# Designing a minibinder against 6-carboxy-5,6,7,8-tetrahydropterin synthase

The site addressed on 6-carboxy-5,6,7,8-tetrahydropterin synthase from Alphaproteobacteria is largely polar. Its strands, loops and helices present acids, histidines and serines, with few large hydrophobic side chains, so a binder must compensate for the water it displaces. All structures and binding effects described here are computed, and none has been measured.

Target sequence: MTRVDTYFARPMEITRAVWFEAAHYLHKCDKGQGYTQLHGHSFKMEVTLRGIPGGTNGWVADLAAIGASLEALRSELDHSCLNEIDGLETPSLERLCAWIAARLAPEFSTLAMVRVLRPSLSEDCLLRL

Starting sequence of the 71-residue binder: GSELLELLAEAKKSKGEGAEVLFKYLAKKAFEKGILSEEEFNFFSSFDLESFRENKEELYREMQRILEAAQ

The two are predicted to dock like this:
Amino acid sequence: MTRVDTYFARPMEITRAVWFEAAHYLHKCDKGQGYTQLHGHSFKMEVTLRGIPGGTNGWVADLAAIGASLEALRSELDHSCLNEIDGLETPSLERLCAWIAARLAPEFSTLAMVRVLRPSLSEDCLLRL
Amino acid sequence: GSELLELLAEAKKSKGEGAEVLFKYLAKKAFEKGILSEEEFNFFSSFDLESFRENKEELYREMQRILEAAQ
Repeated sequence: MTRVDTYFARPMEITRAVWFEAAHYLHKCDKGQGYTQLHGHSFKMEVTLRGIPGGTNGWVADLAAIGASLEALRSELDHSCLNEIDGLETPSLERLCAWIAARLAPEFSTLAMVRVLRPSLSEDCLLRL
Repeated sequence: GSELLELLAEAKKSKGEGAEVLFKYLAKKAFEKGILSEEEFNFFSSFDLESFRENKEELYREMQRILEAAQ
């Protein structure tokens, strides 16, 4: 067994990330005027899978599949008002993490962490599974 | 005014990244309502934060003109 093989037999974490921009509101206008107190932020969504690499390709997970799933979520979230997305009516960072995990966990049994960052405010939330 | 003109006003009140994000959300809403062409939507959505900041007064003026013409 080579030194490379020794390290390759250890658990590894693979992380993919995408950025999206979204708005949210604190209060709807009660007089039908639409938008009051809207706030916009850039977000970074990070997803981590954990396992021992293996199989024909020597992977922890299929990076193309993770990438496609993240791009689909990014497309739903980007340029949106989060409050208008089912399950994100009160769009805290914690609810964003839970929403992402609920969408990805059925597809990726090795999903280990979901992190959502709001860098302009130096905020993040980490959901460990 | 219209819902979209109110959204433009919210973007104008916002600072930095918030203004850019709200403006791009506005552009997407206007495109979904058929007010912006695909070319106009792509143009308004193409600015990063730095270029948005440098051009924001002109961008606001152009969007307002388009939204008012659509009323």

Each trial mutates the template, the best design so far, and is judged against it.

## 1. E10D

Binder E10, in helix 1, has no assignable contacts because the starting design lacks a reliable pose. As a result of E10D, predicted affinity is neither gained nor lost. The shorter acid leaves the pose unresolved, and the template stands.

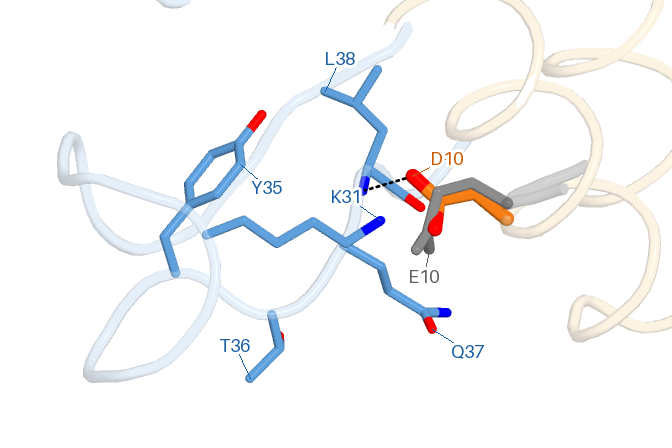
E10D near target Y35 and L38, with the old side chain gray, the new one orange and target residues blue. Only one of the repeated predictions is pictured each time, with dashes for its possible hydrogen bonds; some don't hold up in repeat predictions, and the text doesn't count them.

## 2. S14I/E17Y

Binder S14 lies in a loop and E17 in helix 2, both without defined partners. Per the model, S14I/E17Y probably impairs recognition of the target. The pose remains uncertain, so contacts cannot explain the decline, and both mutations are dropped.

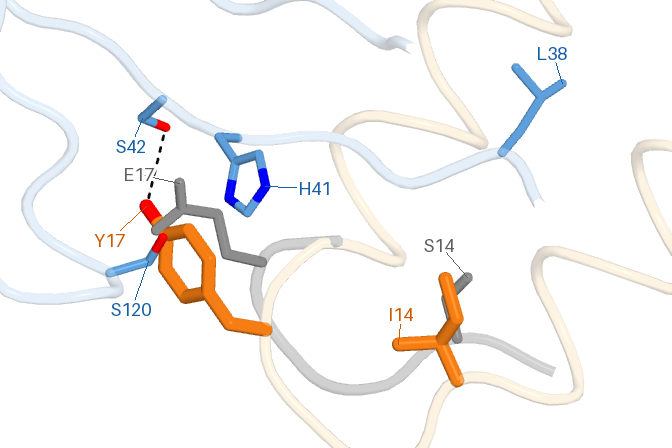
S14I/E17Y with target L38, H41, S42 and S120.

## 3. G18S

The binder is altered by G18S, at a helix 2 glycine with no established contacts. Its predicted grip is thereby greatly tightened. A credible pose emerges, with S18 resting against target G40 and hydrogen bonding to its backbone. A small hydroxyl-bearing residue plausibly suits this exposed main chain, and serine may also steady the helix. This design becomes the template.

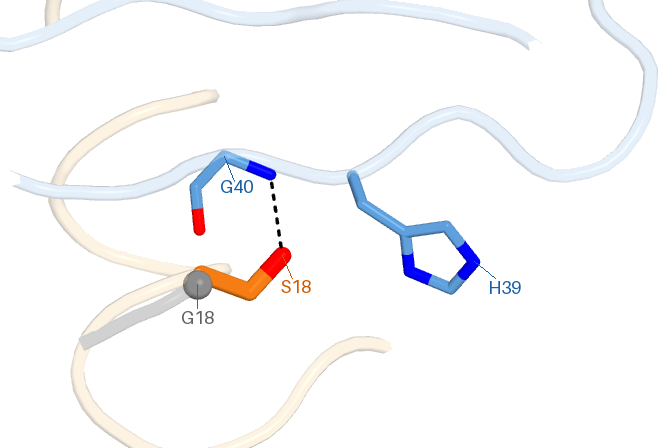
G18S beside target H39 and G40.

## 4. Y25N

Binder Y25, in helix 2, lies against target A23, S80 and C81 and hydrogen bonds to E84. As a result of Y25N, much predicted affinity is lost, and the mutation is rejected. The variant has no dependable pose. Asparagine probably cannot replace the ring's broad surface or reach E84.

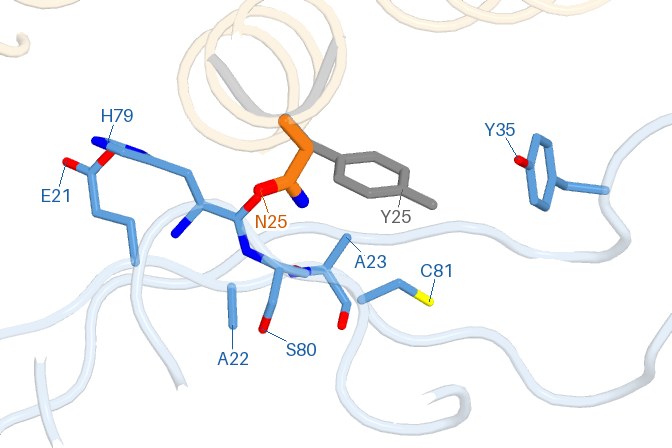
Y25N, laid onto the earlier design's pose, with target A23, H79, S80 and C81.

## 5. L22F/F41Q

Binder L22, in helix 2, contacts target L38, while binder F41, in helix 3, grazes target H79. Per the model, L22F/F41Q probably impairs recognition. F22 reaches target A23, L38 and H39, and Q41 has no lasting partner. Binder V21 gains contact with target A23 as Y25 loses it. The larger ring may displace Y25, but neither mutation is isolated, and both are discarded.

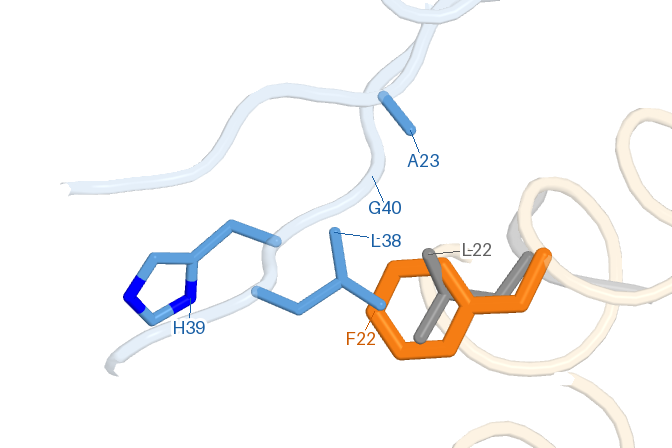
L22F with target A23, L38, H39 and G40.

## 6. E17G

Binder E17 lies against target H41 and S42, hydrogen bonding to S120 and to both the side chain and backbone of S42. The binder is altered by E17G, and its modelled grip is thereby loosened. Glycine retains none of these contacts, and Y25 leaves target A23. New links elsewhere, a hydrogen bond from binder E6 to the target G34 backbone and a salt bridge from binder K29 to target E84, apparently cannot replace the carboxylate's network. E17 stays.

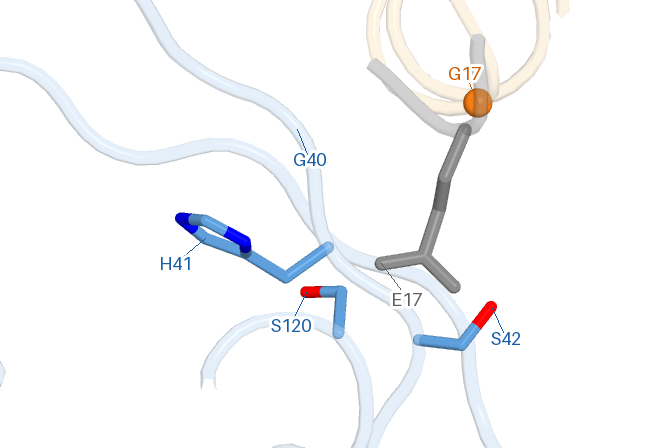
E17G with target H41, S42 and S120.

## 7. L7F

Binder L7, in helix 1, rests on target Y35. As a result of L7F, predicted affinity is lost. Phenylalanine touches both Y35 and L38 of the target, but binder Y25 again parts from A23. Extra bulk here may shift helix 2, and the template keeps leucine.

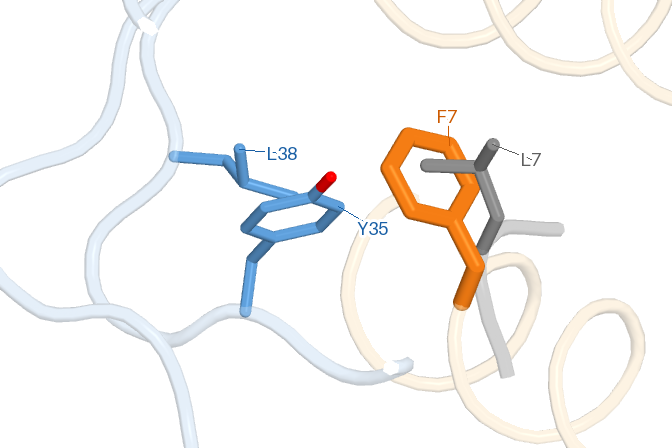
L7F against target Y35 and L38.

## 8. K28S

Binder K28, in helix 2, lies along target H79 and hydrogen bonds to the D78 backbone. Per the model, K28S probably impairs recognition. Serine still touches H79 but bonds to that residue's backbone instead. Lysine's reach and positive charge probably suit this acidic stretch better, and it is retained.

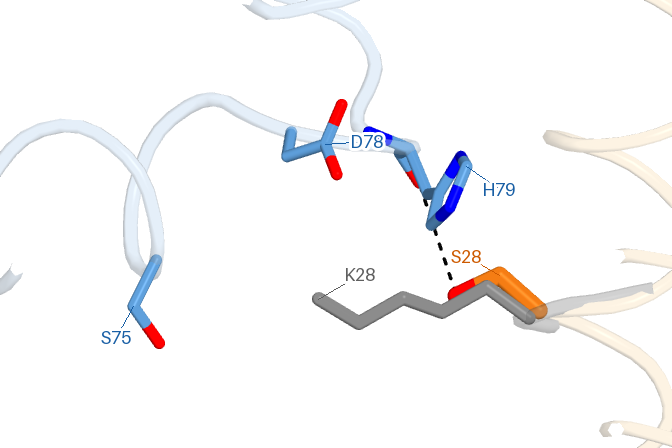
K28S with target S75, D78 and H79.

## 9. V21S

Binder V21, in helix 2, nestles among target E21, A22, G40 and H41. The binder is altered by V21S, and its predicted grip is thereby greatly loosened. No trustworthy pose remains. Serine likely underfills the space and brings a hydroxyl that is costly to bury, so valine stays.

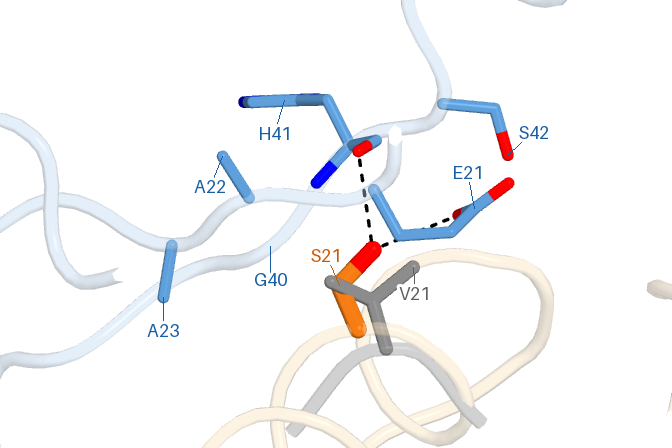
V21S among target E21, A22, G40 and H41.

## 10. E20Y

Binder E20, in helix 2, sits near the like charge of target E21. As a result of E20Y, computed affinity is lost. Tyrosine lies against target E21 and binder E3 meets target Y35, but binder Y25 loses A23. The ring's bulk may cost more than relieving the repulsion gains, and the template is unchanged.

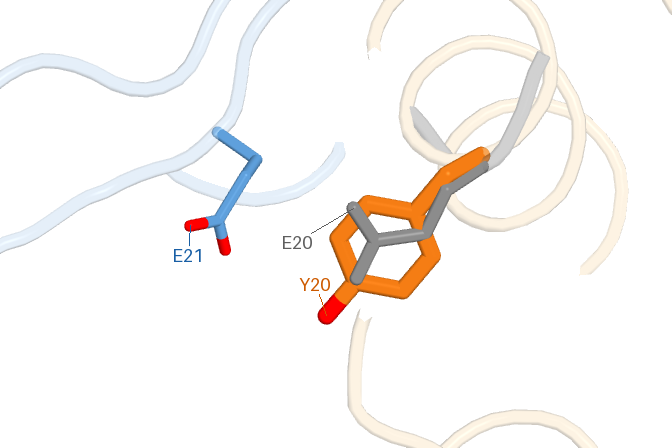
E20Y beside target E21.

## 11. S45V

Binder S45, in helix 3, only brushes target H79. Per the model, S45V probably enhances recognition. Valine makes fuller contact with H79, its branched, nonpolar side chain presumably covering the imidazole better. The mutation enters the template.

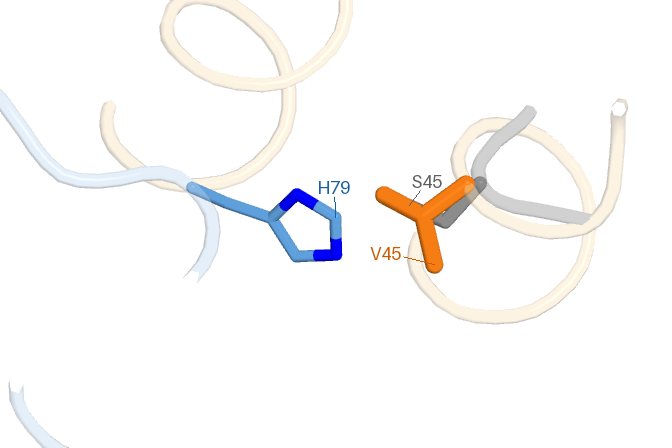
S45V beside target H79.

## 12. S18G

The binder is altered by S18G, at the serine that hydrogen bonds to the target G40 backbone. Its predicted grip is thereby greatly loosened. Glycine scarcely reaches G40 and the bond disappears. This reversal mirrors trial 3, supporting a role for the hydroxyl in fixing the pose, and S18 is kept.

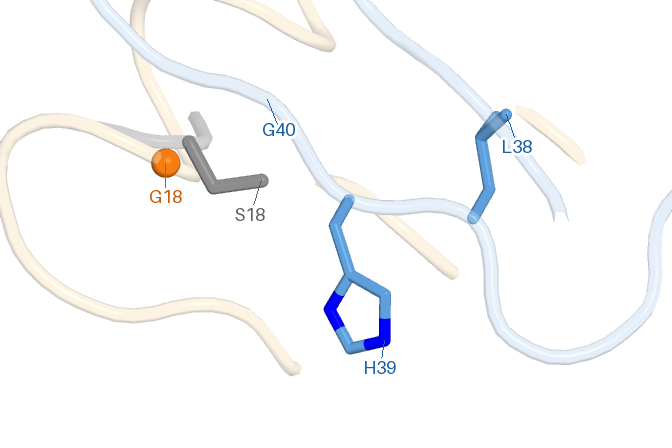
S18G with target L38, H39 and G40.

## 13. E20H/K28T

Binder E20 still faces target E21, while K28 contacts target H79 and the D78 backbone. As a result of E20H/K28T, a large share of predicted affinity is lost. H20 finds no stable partner, T28 keeps only the H79 contact, and binder V45 loses H79. The missing backbone bond recalls K28S, although either mutation could be responsible. Neither is carried forward.

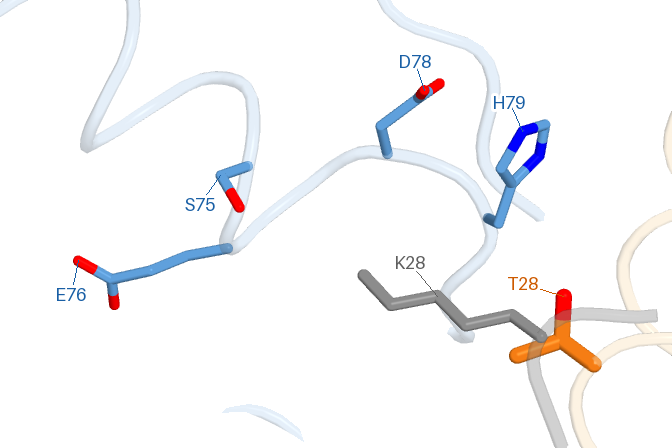
K28T with target S75, E76, D78 and H79.

## 14. L7V

In the current template, binder L7 makes only marginal contact with target L38. Per the model, L7V probably leaves recognition intact. Valine skims target Y35, and binder E10 comes to rest on L38. This position seems to tolerate a smaller side chain better than a larger one, and the template stands.

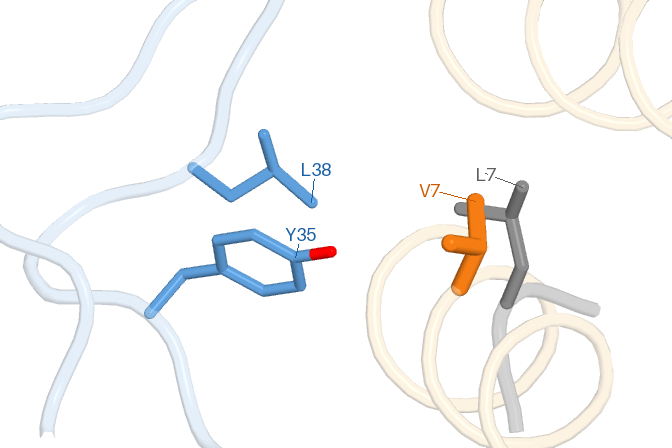
L7V near target Y35 and L38.

## 15. L22I/K28R

Binder L22 rests on target L38, and K28 engages target H79 and the D78 backbone. The binder is altered by L22I/K28R, and its modelled grip is thereby tightened. I22 keeps the L38 contact, while R28 keeps H79 and hydrogen bonds to the backbones of target S75, E76 and D78. Guanidinium can donate to several carbonyls at once, a plausible explanation, although the mutations are not tested separately. Both join the template.

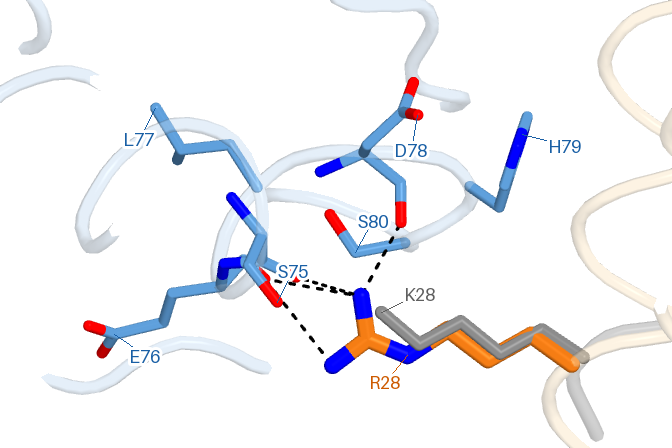
K28R with target S75, E76, D78 and H79.

## 16. E20A

Binder E20 remains close to the carboxylate of target E21. As a result of E20A, predicted affinity is gained. Alanine makes no persistent target contact, while binder E17 adds a hydrogen bond to target H41. Unlike tyrosine or histidine, alanine removes the repulsion without introducing a ring, which may let helix 2 settle. The mutation is adopted.

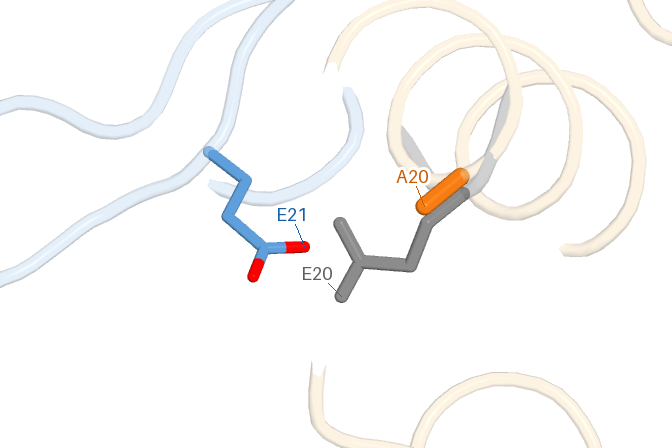
E20A beside target E21.

## What the predictions favor

The best design carries G18S/E20A/L22I/K28R/S45V. It is predicted to bind far better than the start, with a confidently modelled interface.

Final sequence: GSELLELLAEAKKSKGESAAVIFKYLARKAFEKGILSEEEFNFFVSFDLESFRENKEELYREMQRILEAAQ

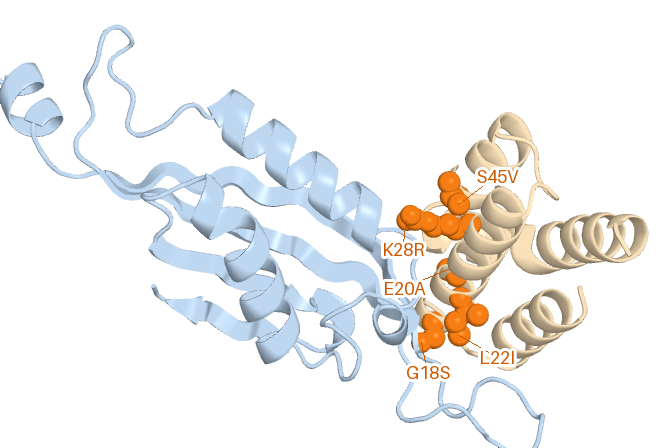
The final complex, with the target pale blue, the binder pale orange and side chains that differ from the start as orange spheres.

The predictions favor an interface carried by binder helix 2. At one end, a carboxylate at position 17 bonds to target H41, S42 and S120, and a small hydroxyl at 18 meets the G40 backbone. In the middle, valine at 21 fits against the target's strands, an aliphatic residue at 22 covers L38, and K24, never varied, forms a salt bridge with target E21. Further along, tyrosine at 25 spans target A23, H79, S80 and C81 while bonding to E84, and a long cationic donor at 28 reaches the S75 and D78 backbones. Outside this helix, valine at 45 adds nonpolar contact with target H79, and binder L7 and E10 rest on target Y35 and L38.

Position 20 is best left small and uncharged. The predictions disfavor glycine at 17 or 18, small polar residues at 21, 25 or 28, and aromatic bulk at 7, 20 and possibly 22, where added contacts coincide with binder Y25 losing target A23.